The binder covers a patch of strands and loops, edged by a helix, on a bacterial YdhG-like domain-containing protein. Aromatic rings lie there among lysines and small polar side chains.

The target's sequence is: MKSPKFNSVEEYLASLDPTKERTLRSVIDLILTQFPELESKMSWNVPNIHRNGKYVVGVCAYKHHLTFSPWSFRVIENFKVRLGKFVLFKNCFQIPVDWEIDEELVKDLVRARLAELD

The starting design, a helical minibinder of 73 residues, is: SMYEELEEIVREHEENGGDASDLLEAAKKKFGSLVSESEVVKEAKRAIKELGPEEAFTEVKMLLKQYIEELEQ

Folding the sequences together gives this model.
């Protein structure tokens, strides 16, 4: 069965069960509040956060976990010790659907990606 | 551009119900050794094993586009 297409970040979030929706919304809201120059929008049918058209963060929900990507293999590698408790891919890490958000980690990942774009 | 070519491949598979294995093979065919000899293939196969080929479509899509984006920058 094909995945549905979503026309907005809000539509994507509304399609999720309440626990996943709350967690992803909290992550996105944290980032947009702390980095007001960024904007969220759908790209490739998942939520992404951009700075002036450049990808900064991507998030996605799966059946049993969520993912967070700082859009950089290098940022993931540089953070691997701090990310040691997560399942890592080269481009992202998996977070629990009810993650107690580590706000400093999220902000530091965003700062690192933004530094690559400067 | 490679990014635009990837977007087209992804769209075709989303419209036709292709899975992550189909997408990975199409990317390997389109981009040759740039993809087939890369670490991204190993990561895509891991995602398919962990999530199954249907659910892994989104993960493989994101892996490929992040990789292609880095090659073009």
């Amino acid at each position: 069965m094909k995945s549905p297409k979503f026309n907005s970040v809000e539509e994507y979030l509304a399609s999720l069960d309440p626990t996943k929706e709350r967690t992803l919304r909290s992550v996105i809201d944290l980032i947009l509040t702390q980095f007001p120059e960024l904007e969220s929008k759908m790209s490739w049918n998942v939520p992404n956060i951009h700075r002036n058209g450049k990808y900064v963060v991507g998030v996605c929900a799966y059946k049993h976990h969520l993912t967070f990507s700082p859009w950089s293999f290098r940022v993931i590698e540089n953070f691997k010790v701090r990310l040691g408790k997560f399942v890592l891919f080269k481009n992202c890490f998996q977070i629990p659907v009810d993650w107690e958000i580590d706000e400093e980690l999220v902000k530091d990942l965003v700062r690192a990606r933004l530094a690559e774009l400067d | 551009s490679m990014y635009e070519e990837l977007e087209e491949i992804v769209r075709e598979h989303e419209e036709n119900g292709g899975d992550a294995s189909d997408l990975l093979e199409a990317a390997k065919k389109k981009f040759g050794s740039l993809v087939s000899e890369s670490e991204v293939v190993k990561e895509a196969k891991r995602a398919i094993k962990e999530l199954g080929p249907e659910e892994a479509f989104t993960e493989v899509k994101m892996l490929l586009k992040q990789y292609i984006e880095e090659l073009e920058q």

All structures and binding effects described here are inferred by computation, not observed in experiments. Each trial makes one mutation in the parent, the best design up to that point, and is judged against it.

The first trial, E59D, shortens an acidic side chain in the binder's fifth helix. The starting design cannot be placed reliably on the target, so the contacts of its Glu59 are unknown. With this mutation, the binder is predicted to end up binding worse. Its placement is also uncertain, leaving no contacts to explain the result, though aspartate is generally a poorer helix former.

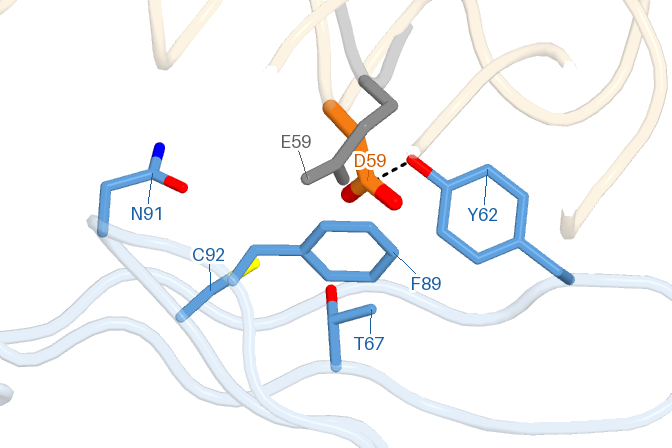
E59D near target Tyr62, Phe89 and Cys92, with the old side chain gray, the new one orange and target residues blue. These views use one predicted model apiece and draw its polar contacts as dashes; the description keeps to bonds found in a majority of the models.

K61S replaces a long, charged side chain in the same helix, its partners likewise unknown, with a small polar one. Bearing this substitution, the binder is expected to bind with about the same strength. Neither version docks convincingly, so the tie says little about the position.

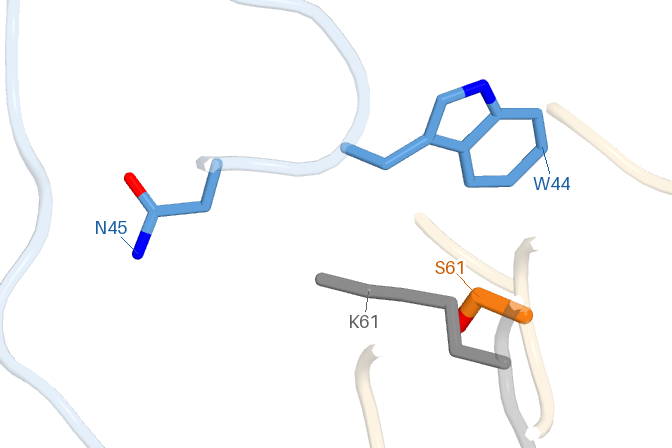
K61S with target Trp44 and Asn45.

L63D puts a charge in place of a hydrophobic residue in that helix, again with no established contacts. The computed association is disfavored relative to the parent. The binding mode remains unresolved, and the cost could lie in the binder's fold or at the interface.

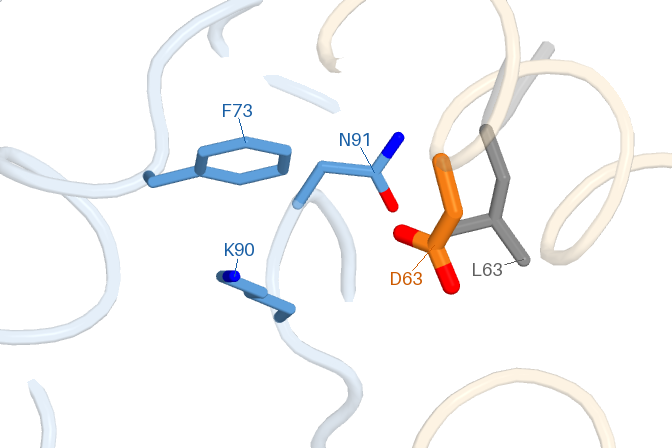
L63D with target Phe73, Lys90 and Asn91.

E59I exchanges the binder's Glu59, still without known partners, for a branched hydrocarbon. When it is modeled, the complex is stabilized, and a definite binding mode appears. Ile59 rests against target Tyr62, Phe89 and Cys92, and its backbone hydrogen-bonds to Tyr62. This nonpolar patch probably welcomes isoleucine, whereas either acid would have to shed water with little compensation. The mutation is carried forward.

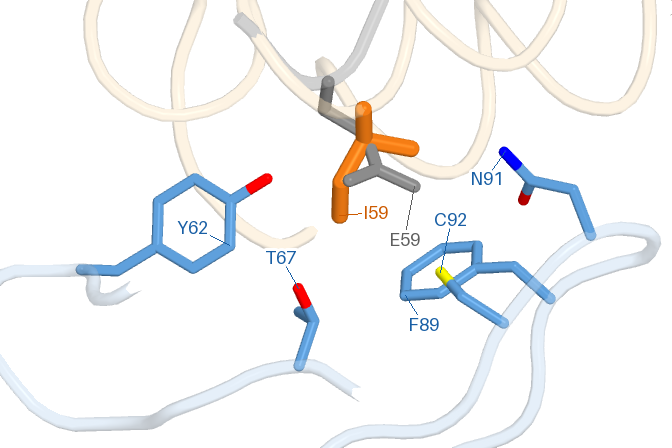
E59I with target Tyr62, Phe89 and Cys92.

E70F places a ring farther along the fifth helix, where Glu70 leans on target Phe73. The binder ends up with predicted binding about as good as before. Phe70 finds no lasting partner, so the rings do not pair. Binder Glu55 gains hydrogen bonds to target His65, Thr67 and Gln94, perhaps offsetting packing lost by binder Thr58 and Ile59. The parent stays.

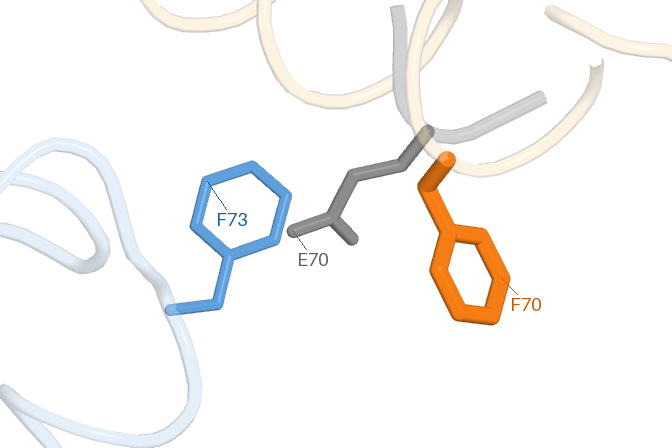
E70F with target Phe73.

A47F enlarges an alanine in the binder's fourth helix that touches target Phe89. Bearing this substitution, the binder is predicted to bind less strongly, and it can no longer be placed with confidence. A methyl group in contact implies a close approach, which likely leaves no room for a ring.

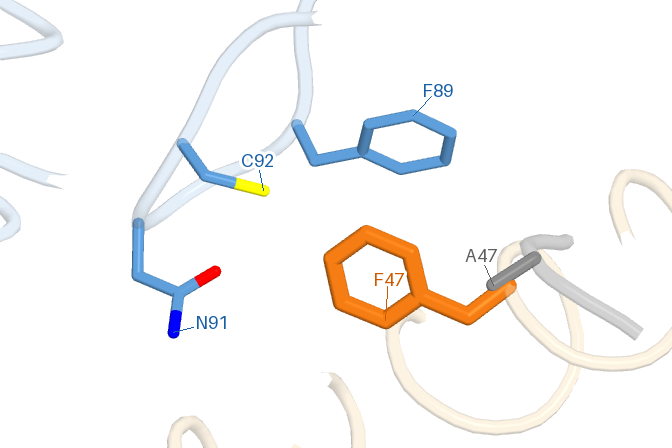
A47F with target Phe89, Asn91 and Cys92.

K65L alters a fifth-helix lysine that lies against target Trp44, Tyr55 and Trp71. For the binder carrying it, the modeled association is on par with the parent, which is retained. Of those rings, Leu65 reaches only Trp44, and the binder's Tyr3 and Leu6 lose interactions with that tryptophan while its Met62 gains one. Any benefit from removing the charge may be canceled by leucine's shorter reach.

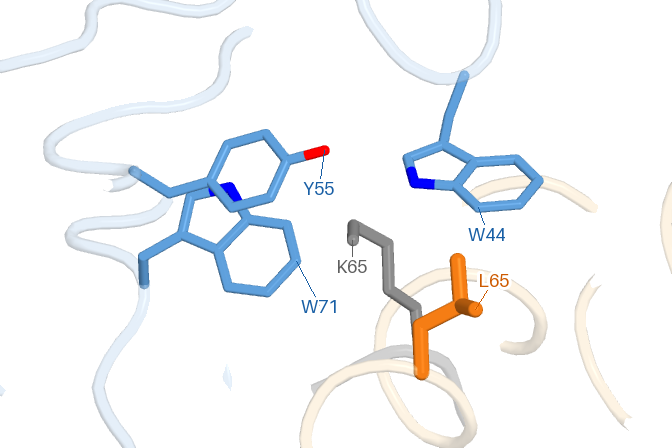
K65L with target Trp44, Tyr55 and Trp71.

E70K reverses the charge of the binder glutamate that touches target Phe73. When it is modeled, the complex is essentially unaffected, and the parent again stands. Lys70 makes no steady contact, while interactions elsewhere are both gained and lost. Since acid, base and aromatic ring fare alike, this position seems peripheral.

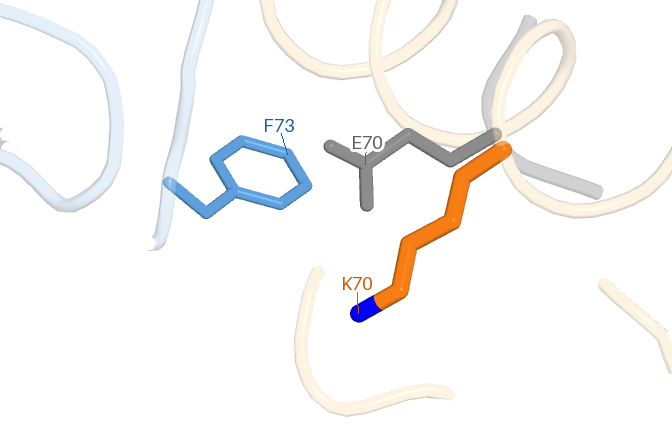
E70K with target Phe73.

T58P introduces proline near the start of the fifth helix, where Thr58 meets target Cys60 and Tyr62. The binder ends up binding far better in the prediction. Pro58 keeps only the Tyr62 contact, but binder Arg11 now engages target Ser3 and Lys5, and binder Glu54 forms a salt bridge with target Lys63. Proline suits both a helix's first turn and the face of an aromatic ring, so it may steady the helix against Tyr62. This design becomes the parent.

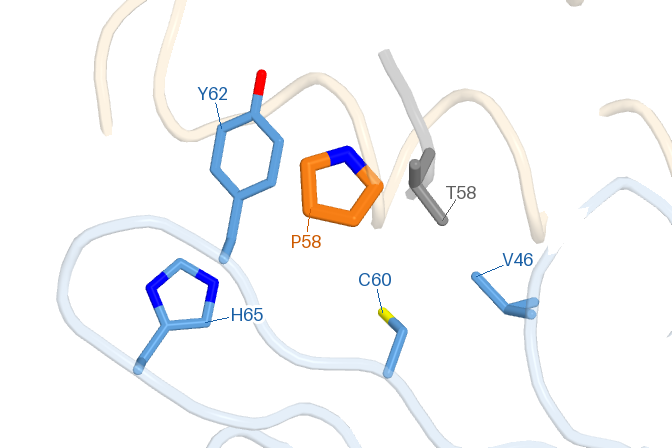
T58P with target Val46, Cys60, Tyr62 and His65.

Y3I, in the first helix, removes a tyrosine that both touches target Trp44 and hydrogen-bonds to it. Bearing this substitution, the binder is expected to bind more strongly. Ile3 keeps the packing without the hydrogen bond. Binder Glu55 gains bonds to the backbone of target Lys63 and His64, and Pro58 reaches target Cys60, although the Glu54 salt bridge disappears. A compact side chain may let the binder settle more comfortably, and Y3I is kept.

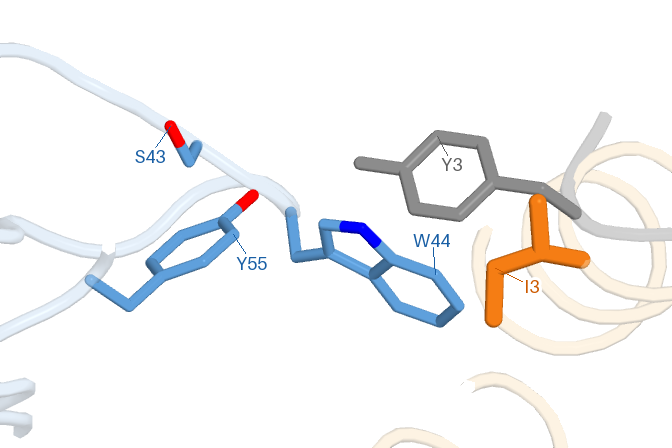
Y3I with target Ser43, Trp44 and Tyr55.

E55N changes the loop leading into the fifth helix. Here Glu55 lies against target Lys63 and His64, hydrogen-bonding to their backbone and to His65. For the binder carrying asparagine, the predicted association is strongly disfavored, and no reliable binding mode remains. The shorter, neutral amide probably cannot stand in for a carboxylate beside this lysine- and histidine-bearing loop.

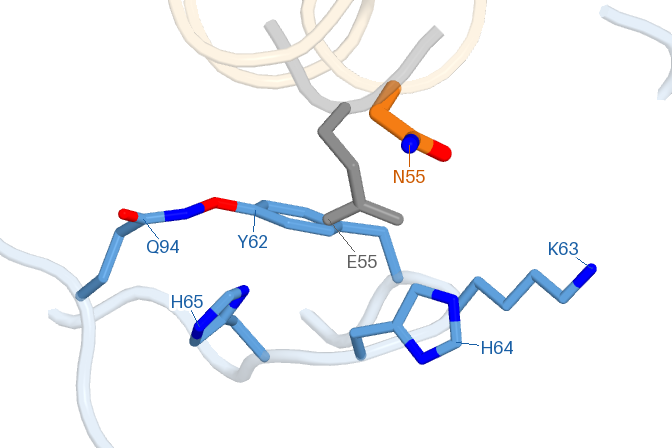
E55N with target Tyr62, Lys63, His64, His65 and Gln94.

K65M gives the binder a neutral, unbranched chain in place of the lysine lying across target Trp44, Tyr55 and Trp71. When it is modeled, the complex is stabilized. Met65 touches both tryptophans, binder Met62 meets target Cys92, and binder Gln66 bonds to target Ser69, while Glu55 gives up its bonds to the target backbone. Methionine plausibly combines lysine's reach with leucine's lack of charge, although leucine was tried in an earlier parent. The mutation joins the parent.

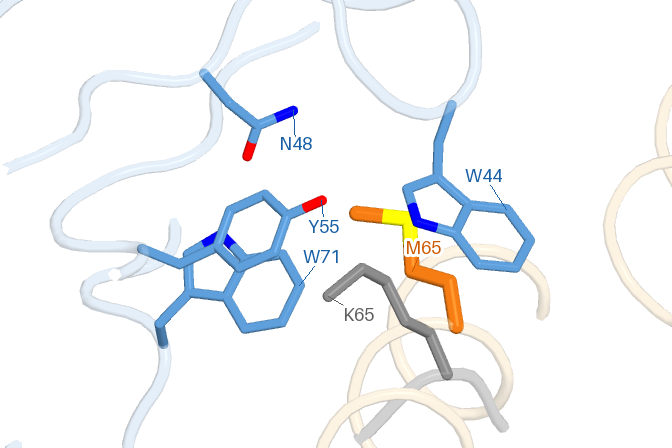
K65M with target Trp44, Tyr55 and Trp71.

E50D shortens a fourth-helix glutamate that only grazes target Val87 and Phe89. The binder is predicted to end up binding about as well as before. Asp50 still brushes Phe89, and so slight a contact presumably leaves little to gain or lose. Glu50 stays.

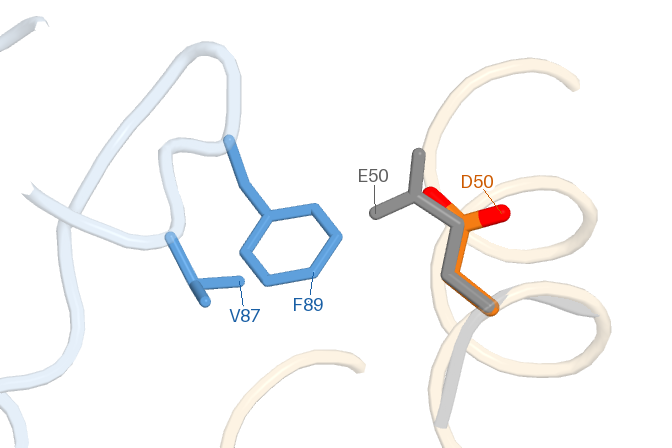
E50D with target Val87 and Phe89.

K61M alters a binder lysine that lies along target Trp44 and hydrogen-bonds to its backbone. Bearing this substitution, the binder has a much weaker predicted hold on the target. Met61 still touches the ring but cannot donate that bond. The binder shifts, its Ile3 and Leu6 leaving Trp44 as its Val10 and Glu14 move in. The lysine's amino group likely fixes the alignment, a role that the earlier serine trial, lacking a settled interface, could not reveal.

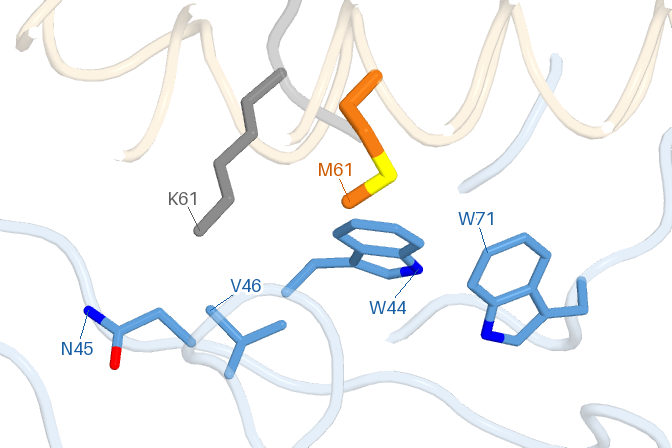
K61M with target Trp44, Asn45, Val46 and Trp71.

E14R reverses a charge in the first helix, where Glu14 shares a backbone-to-backbone hydrogen bond with target Ser3. The computed association is disfavored relative to the parent. Arg14 merely touches Ser3, and binder Arg11 loses its hold on Ser3 and Lys5. Added positive charge may sit poorly between Arg11 and the target's lysine-rich N-terminus.

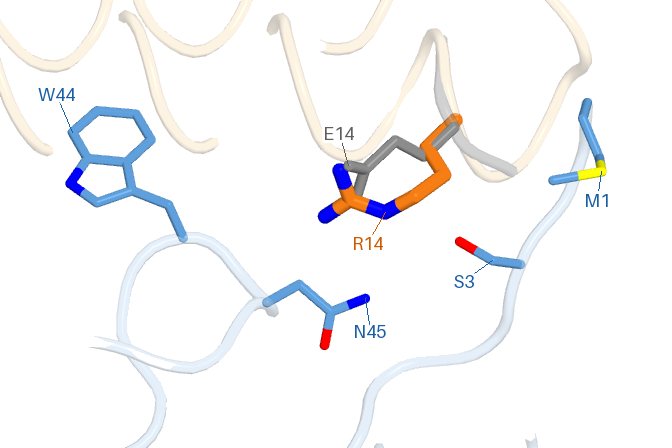
E14R with target Met1, Ser3, Trp44 and Asn45.

E55H puts an imidazole in place of the binder's loop glutamate, which in the current parent touches only target Tyr62. When it is modeled, the complex is greatly destabilized. His55 contacts target Tyr62, Lys63 and His64, while binder Met62 parts from target Cys92. These contacts hardly explain so large a loss. Histidine and asparagine both remove the negative charge, however, which suggests that the charge matters even without steady hydrogen bonds.

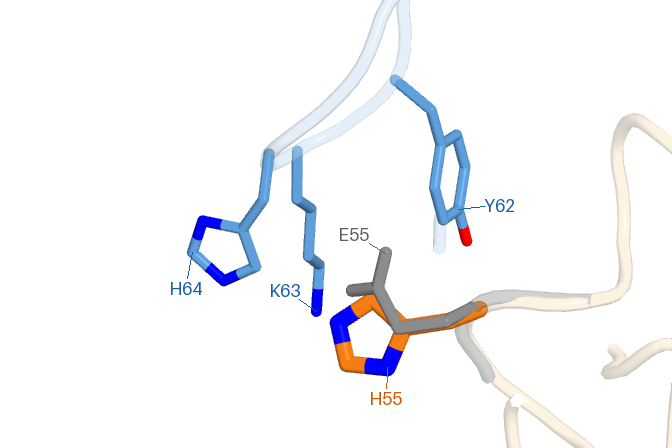
E55H with target Tyr62, Lys63 and His64.

The best design overall carries Y3I, T58P, E59I and K65M. It has a confidently modeled interface and is predicted to bind far better than the starting design.

Its sequence is: SMIEELEEIVREHEENGGDASDLLEAAKKKFGSLVSESEVVKEAKRAIKELGPEEAFPIVKMLLMQYIEELEQ

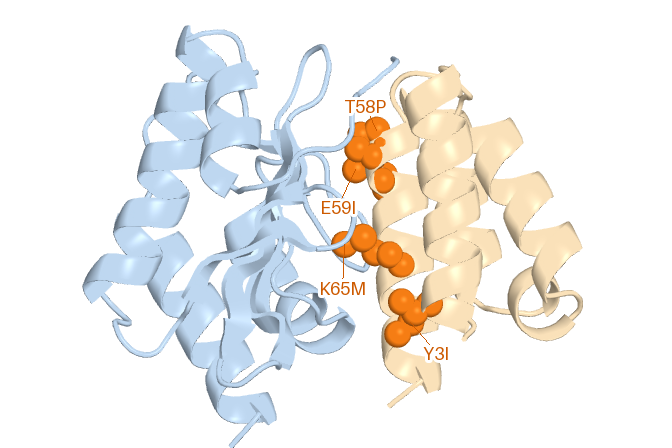
The final complex, with the target pale blue, the binder pale orange and the side chains that differ from the start as orange spheres.

The predictions favor a binder that covers two aromatic regions of this target with well-fitted nonpolar groups. Around target Tyr62, Phe89 and Cys92, they favor proline at binder position 58, isoleucine at 59 and a residue as small as alanine at 47. Around target Trp44 and Trp71, they favor a compact hydrophobe at binder position 3 and a long, flexible, neutral chain at 65.

They also favor keeping certain charged residues on the binder: Lys61 to bond with the backbone of target Trp44, Glu55 beside the target's Tyr62 to His65 segment, and Glu14 near its N-terminus. Binder positions 50 and 70 tolerate the changes tried. The choices to avoid, on this computed evidence, are an acid at 59, aspartate at 63, a bulky ring at 47, arginine at 14, and neutral replacements for Glu55 or for Lys61 once it is engaged with the target.